# Mutations in a minibinder against Romboutsia dUTP diphosphatase

The binder covered a largely basic surface of dUTP diphosphatase from Romboutsia, where helical and loop segments bearing arginine, lysine and aromatic side chains lay beside a short strand.

Target sequence: MNNKVIDFTYALEKQKTFSKLLEDKKGIKQPSDIYNVPYSFILGLNSELYEIVNAAKMHKSYSKEKIDRDHVIEECADLLSWIGNTANFLEVKLITEVQEIQITAPEVIVVSLNDKINRLTWKKRVARYTLTDKILPLFVELIYSLGFDLNDLEEAYHKKMDKNILELEQGIWRN

Starting binder, a 65-residue minibinder: DDDVVEAFFSLLRKAIEARGPISPARIKKYYLRFLADIENGDDSGSEDDDLALFDLDDLDDDDDQ

In silico complex, binder last:
């Protein structure tokens, strides 16, 4: 059985850069020094997870609206941003091994992701494991289940973050 | 506690890959120390600090009984 190593180090680095710029420009500091994973990370992760649900219309089985796939992958990039913020807080690498990627329904993966995200209230040592060995593989499975690959995700992530950085430097960033 | 056990064995696997095989008796000692660190709230640091657990040479001496 051949494992594939997945590496989201680019998101760690970009989120550190953005967080530093936020502090420098707006005085906004990332959460620190809480003896459990801060609830704001859990809420941010779940919020972006359900924005993916909304963009992909996973809960609207009778909808005739066309899926805006650019919007879907953008919301996936936003979730990766929160994964990166969480990894930086936990001081853990975003590197994981994935075995064979199984094609399954994206709504099933979302429910599993929600469960594992909520478990991040555990101690940091356990939370590092949950993030890298549970959440990250499920996130990769979600990307593929939505018909994207990791190159699509990386491209969308940089596009979104480069826009955010530019807007913050110009003083027009709102969120 | 499945998440705690799984987290420990994930770290153990990384330690074996980096430092070589670890005897079952030492695995037990590292596991008990891992549990003690979690129970005491000693949770600062990074993933590299988690792996430093396996650099400890002399844990509880009483494990031979």
């Amino acid at each position: 059985m051949n494992n594939k190593v997945i590496d989201f180090t680019y998101a760690l680095e970009k989120q550190k850069t953005f967080s530093k710029l936020l502090e420098d420009k707006k005085g906004i500091k990332q959460p620190s020094d809480i003896y459990n994973v801060p609830y704001s990370f859990i809420l941010g992760l779940n919020s972006e997870l359900y924005e993916i649900v909304n963009a992909a219309k996973m809960h609207k089985s009778y909808s005739k609206e066309k899926i805006d796939r650019d919007h879907v992958i953008e919301e996936c990039a936003d979730l990766l941003s929160w994964i990166g913020n969480t990894a930086n807080f936990l001081e853990v690498k975003l590197i994981t091994e994935v075995q064979e990627i199984q094609i399954t329904a994206p709504e099933v993966i979302v429910v599993s992701l929600n469960d594992k995200i909520n478990r991040l209230t555990w101690k940091k040592r356990v939370a590092r494991y949950t993030l890298t060995d549970k959440i990250l593989p499920l996130f990769v499975e979600l990307i593929y289940s939505l018909g994207f690959d990791l190159n699509d995700l990386e491209e969308a992530y940089h596009k979104k973050m480069d826009k955010n950085i530019l807007e913050l430097e110009q003083g027009i960033w709102r969120n | 506690d499945d998440d705690v056990v799984e987290a420990f064995f994930s770290l153990l696997r990384k330690a074996i890959e980096a430092r070589g095989p670890i005897s079952p008796a030492r695995i037990k000692k590292y596991y008990l120390r891992f549990l003690a660190d979690i129970e005491n709230g000693d949770d600062s640091g990074s993933e590299d600090d988690d792996l430093a657990l396996f650099d400890l040479d002399d844990l509880d001496d009483d494990d031979d009984q």

All structures and effects on binding described here were computed predictions, not measurements. Each trial mutated the best design so far, called the parent, and was compared with it. Mutated positions always refer to the binder.

## Trial 1: S to F at position 10, E to Y at position 47

Binder S10, in the first helix, lay against target Y129 and hydrogen-bonded to D133. Binder E47, in the third, touched target V92 and hydrogen-bonded to the backbone of E91 and K93. With both made aromatic, the predicted interface became weaker. No reliable pose emerged, so either bulky ring could have been responsible.

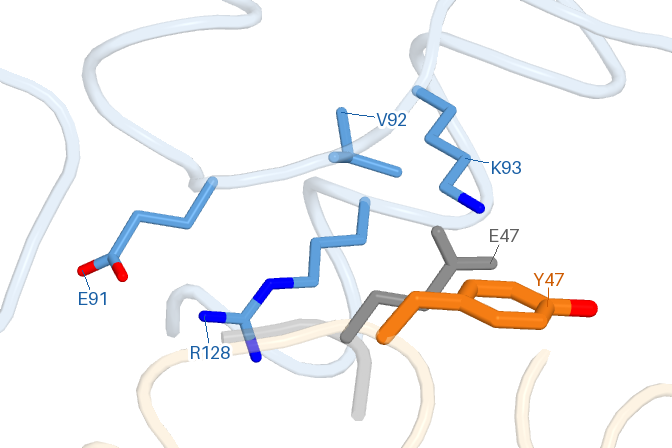
E to Y at position 47 beside target E91, V92, K93 and R128, with the old side chain gray, the new one orange and target residues blue. Only one of the repeated predictions is pictured each time, with dashes for its possible hydrogen bonds; a bond that most other predictions lack is treated as absent in the text.

## Trial 2: E to Y at position 6

Tyrosine replaced a first-helix glutamate that rested on target Y129, hydrogen-bonded to it and formed a salt bridge with K134. The prediction suggested no real difference in affinity, and the parent stayed. Y6 only packed against K134, but binder D3 took up a salt bridge to that lysine and contacts with target W122, perhaps compensating.

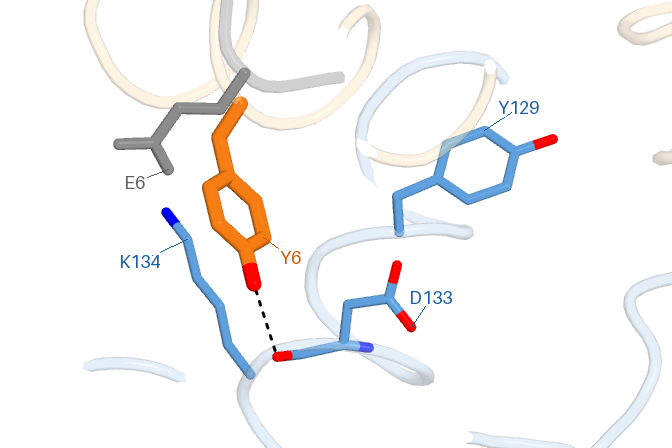
E to Y at position 6, with target Y129, D133 and K134.

## Trial 3: D to E at position 42, G to I at position 45

In the loop before the third helix, binder D42 grazed target R125 and the backbone of G45 hydrogen-bonded to target R128. Carrying both mutations, the binder was predicted to be no different from the parent, which was retained. E42 found no lasting partner, while I45 kept the backbone bond, which evidently did not require glycine.

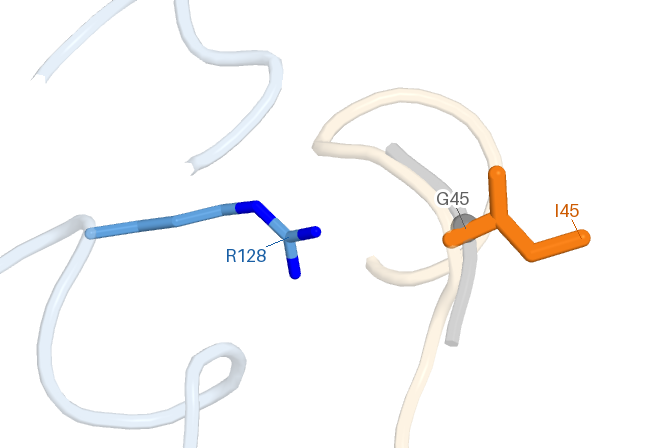
G to I at position 45, with target R128.

## Trial 4: D to N at position 1, E to R at position 6

Binder D1 had no stable contact, whereas E6 engaged target Y129 and K134. Under these mutations, the modelled interface became weaker, and the binder could not be placed with confidence. Arginine would face a like charge in K134, a plausible cause, although the asparagine may have contributed.

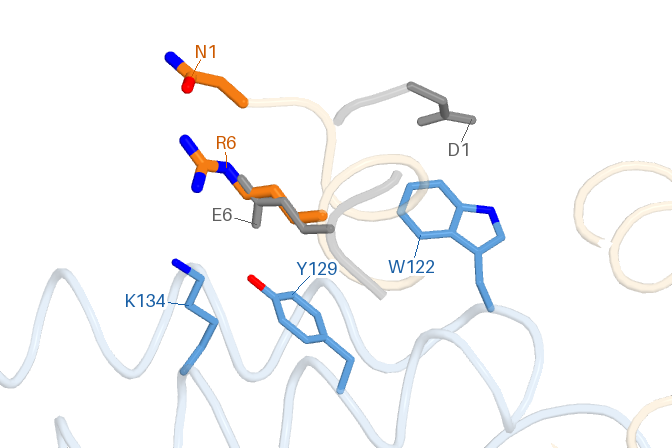
E to R at position 6 and D to N at position 1, with target W122, Y129 and K134.

## Trial 5: E to D at position 47

This mutation shortened the binder glutamate that lay along target E91, V92 and K93. The computed result was a probable loss in affinity, with no dependable pose. Charge was unchanged, so glutamate's extra reach may have been needed to meet V92 and the target backbone.

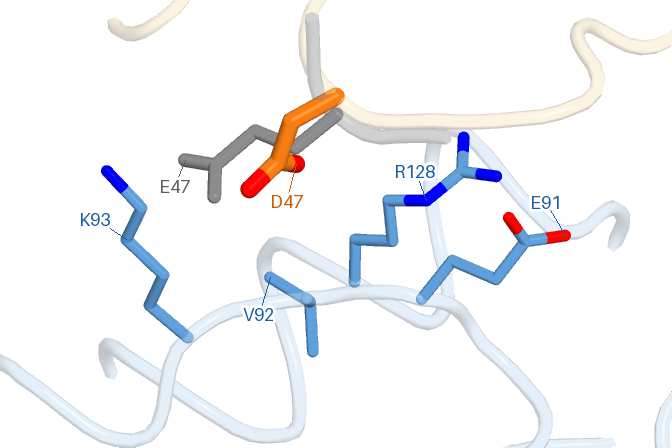
E to D at position 47, with target E91, V92, K93 and R128.

## Trial 6: D to E at position 3, E to D at position 6

Two first-helix acids exchanged lengths: binder D3, paired with target R119, and E6, which engaged Y129 and K134. Carrying both, the design was predicted to bind more strongly and became the parent.

E3 kept its salt bridge, packed against R119 and W122, and hydrogen-bonded to W122. D6 held K134 but released Y129, which gained contacts with binder L11, E47 and D50. The pair may have seated the helix better while preserving both charges; neither mutation was tested alone.

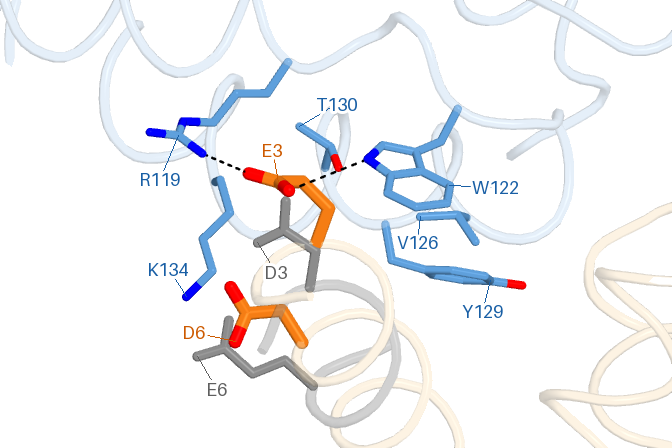
D to E at position 3 and E to D at position 6, with target R119, W122, Y129 and K134.

## Trial 7: E to N at position 3, D to L at position 6

Neutral residues replaced binder E3 and D6, the salt-bridge partners of target R119 and K134. The predicted interface became far weaker, and no credible pose remained. Removing both charges probably left this end of the helix without an anchor.

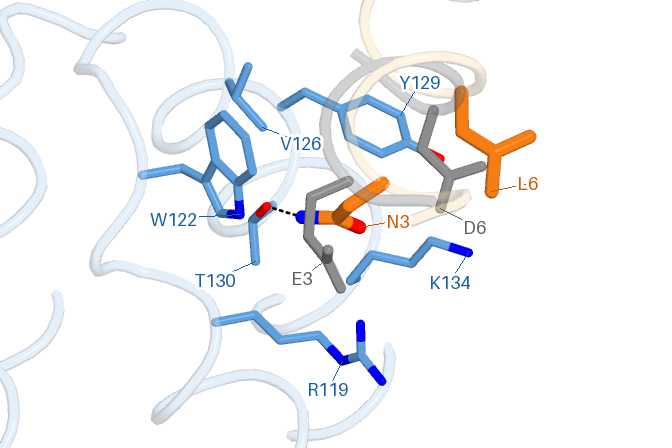
E to N at position 3 and D to L at position 6, with target R119, W122 and K134.

## Trial 8: D to E at position 37

Glutamate replaced a second-helix aspartate that only brushed target R125 in this parent. The prediction pointed to a loss in affinity. Yet E37 lay against R125 and formed a salt bridge with it, so the contacts did not explain the result.

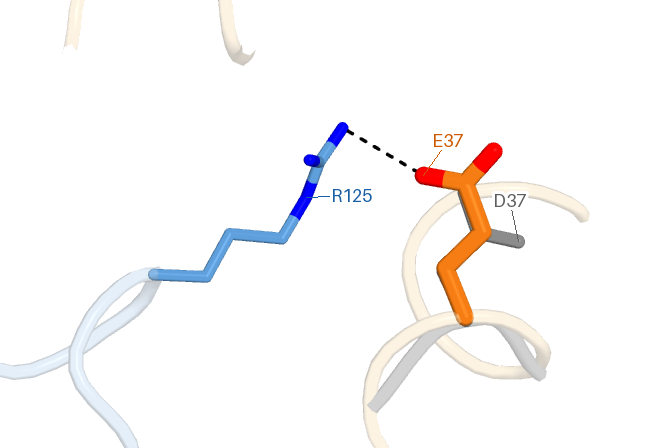
D to E at position 37, with target R125.

## Trial 9: D to F at position 1

Phenylalanine replaced the binder's terminal aspartate, which now rested on target W122. Carrying it, the binder was predicted to be weaker than the parent. F1 hardly reached the tryptophan, suggesting that a ring on a mobile terminus could not recover the contact it displaced.

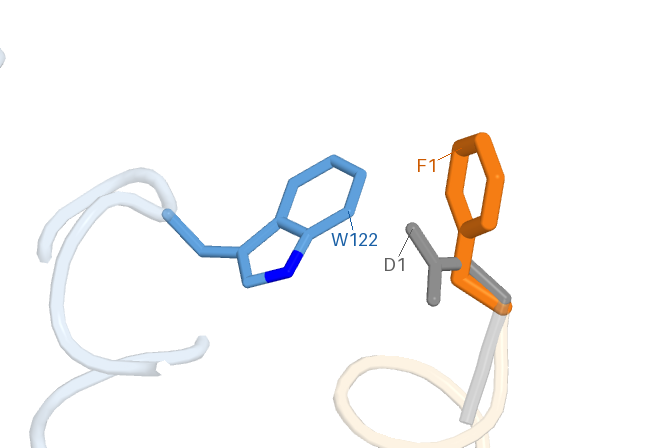
D to F at position 1, with target W122.

## Trial 10: V to M at position 4, D to A at position 42

Binder V4, in the first helix, sat against target W122, and loop residue D42 now formed a salt bridge with target R125. Under both mutations, the computed interface became much weaker, with no trustworthy pose. Alanine could not pair with the arginine and methionine may have fitted poorly, but their effects were not separated.

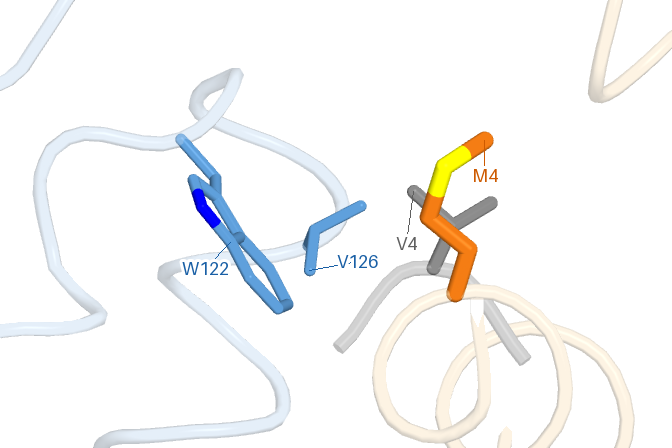
V to M at position 4, with target W122 and V126.

## Trial 11: A to E at position 7, G to I at position 41

Binder A7, in the first helix, nestled against target V126 and Y129, while loop residue G41 lightly touched target Y35 and K123. The modelled outcome was a large loss in affinity, and placement became uncertain. Glutamate may have forced charge into a snug nonpolar contact, or isoleucine may have strained the loop.

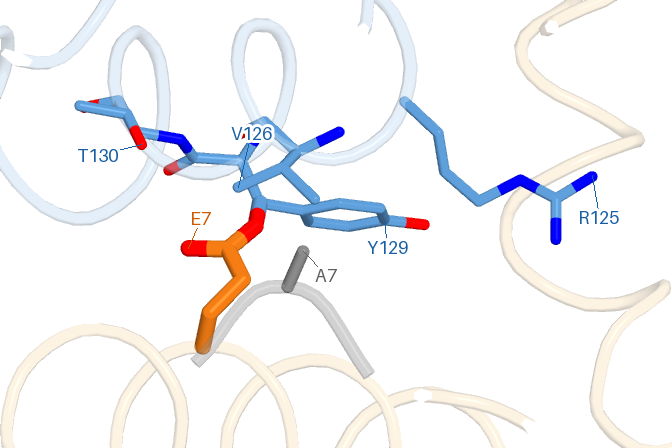
A to E at position 7, with target R125, V126, Y129 and T130.

## Trial 12: V to Y at position 4

Tyrosine replaced the binder valine that lay on target W122. Carrying this mutation, the binder was expected to be weaker than the parent. Y4 met target V126 instead, and binder I38 traded its backbone hydrogen bond to target K123 for a packing contact. The larger side chain seemingly disturbed the fit.

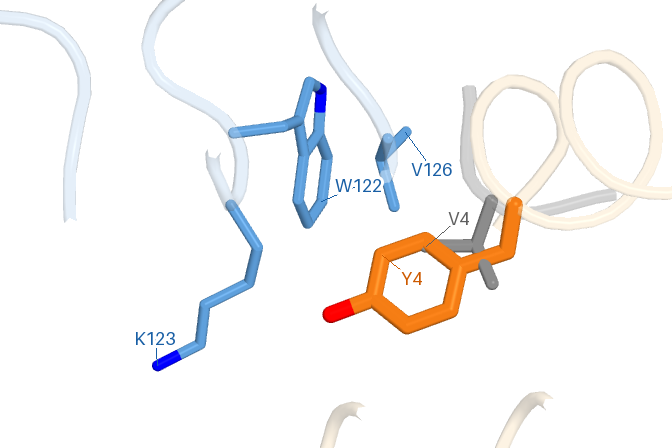
V to Y at position 4, with target W122, K123 and V126.

## Trial 13: S to A at position 46, D to E at position 50

Binder loop residue S46 skimmed target E91 and R128. Binder D50, in the third helix, bridged target R125 and R128 and both touched and hydrogen-bonded to Y129. With the two mutations, the predicted interface became far weaker and lacked a reliable pose. A longer acid may have overshot this network, although alanine could also have altered the loop.

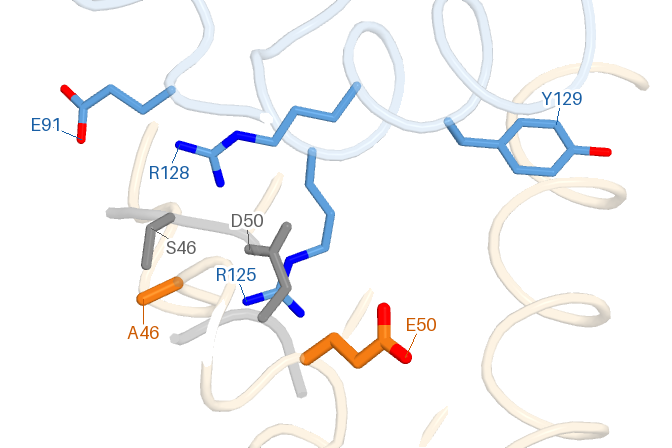
D to E at position 50 and S to A at position 46, with target E91, R125, R128 and Y129.

## Trial 14: K to R at position 14

Arginine replaced a first-helix lysine that had no persistent contact with the target. The prediction indicated a probable gain in affinity, and the mutation was carried forward.

R14 lay on target Y129, hydrogen-bonded to T132 and formed a salt bridge with D133. Binder E47 and D48 also engaged target K93. Because the charge was unchanged, the benefit probably came from arginine's flat guanidinium group, which can rest on a ring while donating hydrogen bonds.

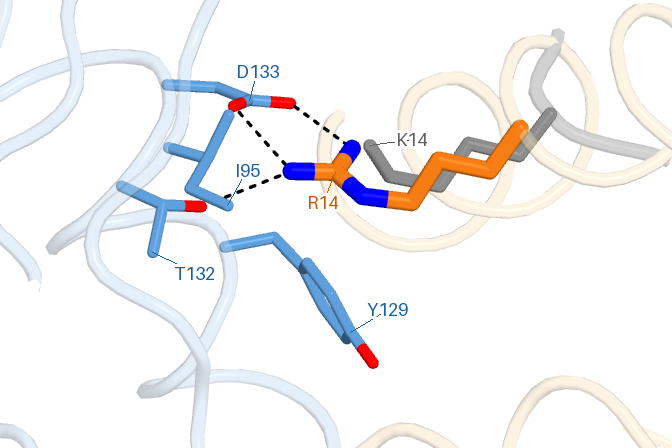
K to R at position 14, with target I95, Y129, T132 and D133.

## Trial 15: E to K at position 17, D to E at position 37

Binder E17, in the first helix, sat near the like charge of target E97, and D37 now paired with target R125. Carrying both mutations, the binder was predicted to match the parent, which stayed. K17 formed a salt bridge with E97 and E37 kept R125, but binder D43 and D48 lost their bridges to target R125 and K93. Given trial 8, E37 may have cancelled a benefit from K17.

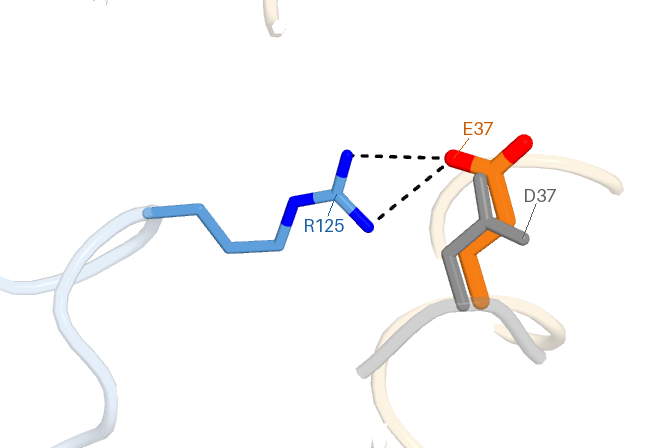
D to E at position 37, with target R125.

## Trial 16: D to L at position 1, D to E at position 50

Binder D1 lay against target W122, and D50 linked target R125, R128 and Y129. Under these mutations, the modelled interface became much weaker, without a convincing pose. The shared E50 made this resemble trial 13 and implicated side-chain length, although leucine at position 1 could have added to the loss.

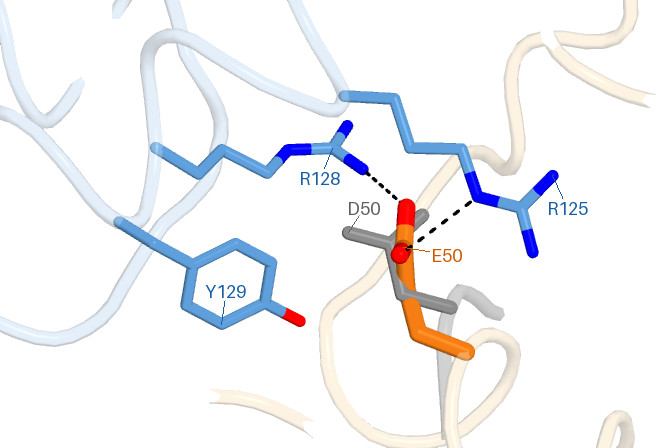
D to E at position 50, with target R125, R128 and Y129.

## Trial 17: E to K at position 17, G to P at position 45

Binder E17 still faced target E97, and the G45 backbone hydrogen-bonded to target R128. The computed result was a probable gain in affinity, and both mutations entered the parent.

K17 turned a likely repulsion into a salt bridge, and P45 retained the backbone bond. Binder S44 gained contact with target R125 and a backbone hydrogen bond to R128, while D43 moved from R125 to target Y35. Proline may have steadied the loop, but credit belonged to the pair.

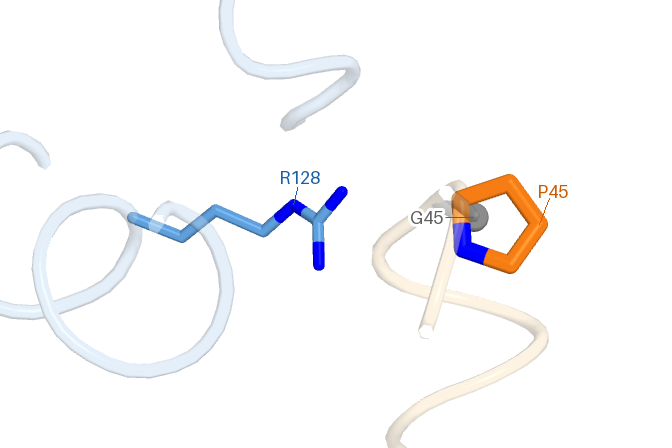
G to P at position 45, with target R128.

## Trial 18: S to W at position 46, D to W at position 50

Tryptophans replaced binder S46, at the fringe of target E91 and R128, and D50, which held R125, R128 and Y129. Carrying both, the binder was predicted to be far weaker than the parent, and its position could not be established. The rings probably crowded the site, and W50 could form no salt bridge.

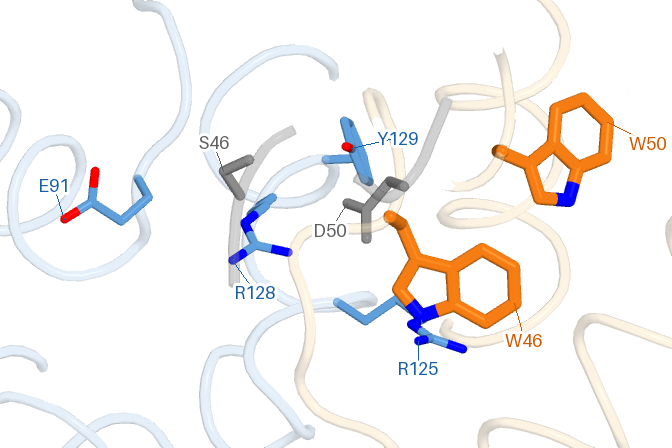
D to W at position 50 and S to W at position 46, overlaid on the parent's pose, with target E91, R125, R128 and Y129.

## Trial 19: G to E at position 41, D to W at position 43

In the binder loop, G41 grazed target K123 and D43 rested on target Y35. Under both mutations, the predicted interface became far weaker. E41 met Y35 and W43 lay on target R125 and R128, but binder S44 lost its hold on those arginines and R14 its hydrogen bond to target T132. The new packing apparently displaced more useful contacts.

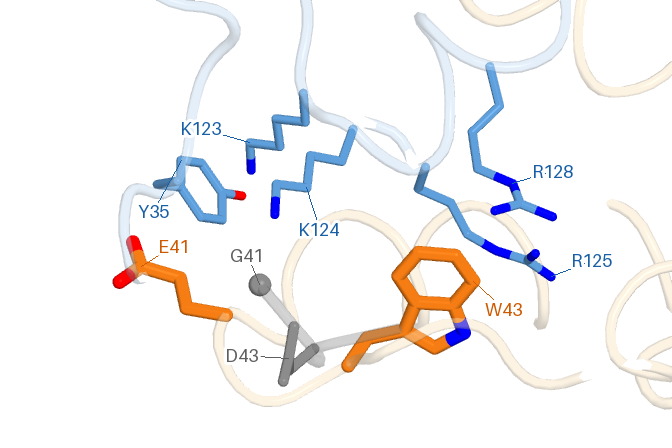
D to W at position 43 and G to E at position 41, with target Y35, K123, R125 and R128.

## The final design

The best design came from trial 17 and carried E3, D6, R14, K17 and P45. It had a confidently modelled interface and was predicted to bind far better than the starting design.

Final sequence: DDEVVDAFFSLLRRAIKARGPISPARIKKYYLRFLADIENGDDSPSEDDDLALFDLDDLDDDDDQ

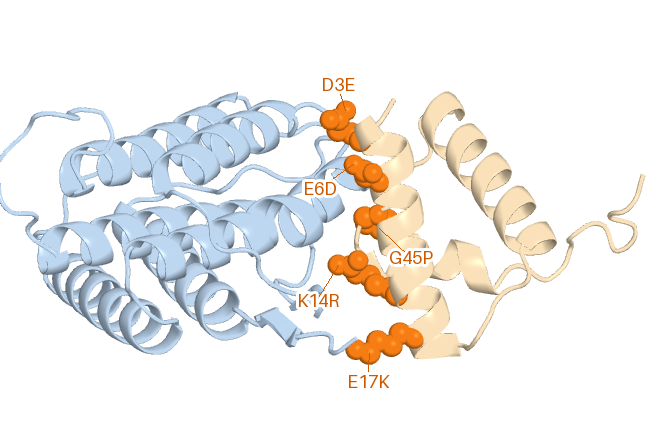
The whole final complex, with the target pale blue, the binder pale orange and side chains that differ from the start as orange spheres.

## What the target wanted from a binder

The predictions favored a first helix whose charges complemented the target: glutamate at position 3 for R119, aspartate at 6 for K134, arginines at 13 and 14 for D133, and lysine at 17 for E97. Binder A7, S10, L11 and R14 gathered around target Y129, with small side chains at 7 and 10.

Target R125 and R128 formed the other center. The favored arrangement placed binder D50 between them, F34, D37 and I38 against R125, and backbone hydrogen bonds from loop positions 42, 44 and 45, the last a proline. Glutamate at 47 reached the target's E91 to K93 segment.

The predictions disfavored shortening E47, lengthening D37, and placing phenylalanine at 1 or tyrosine at 4. On the evidence of paired mutations only, they also argued against neutralizing both acids at 3 and 6, putting arginine at 6, replacing D50, or enlarging positions 7, 10, 41 and 43. Matching charge and side-chain length was generally favored over adding hydrophobic bulk.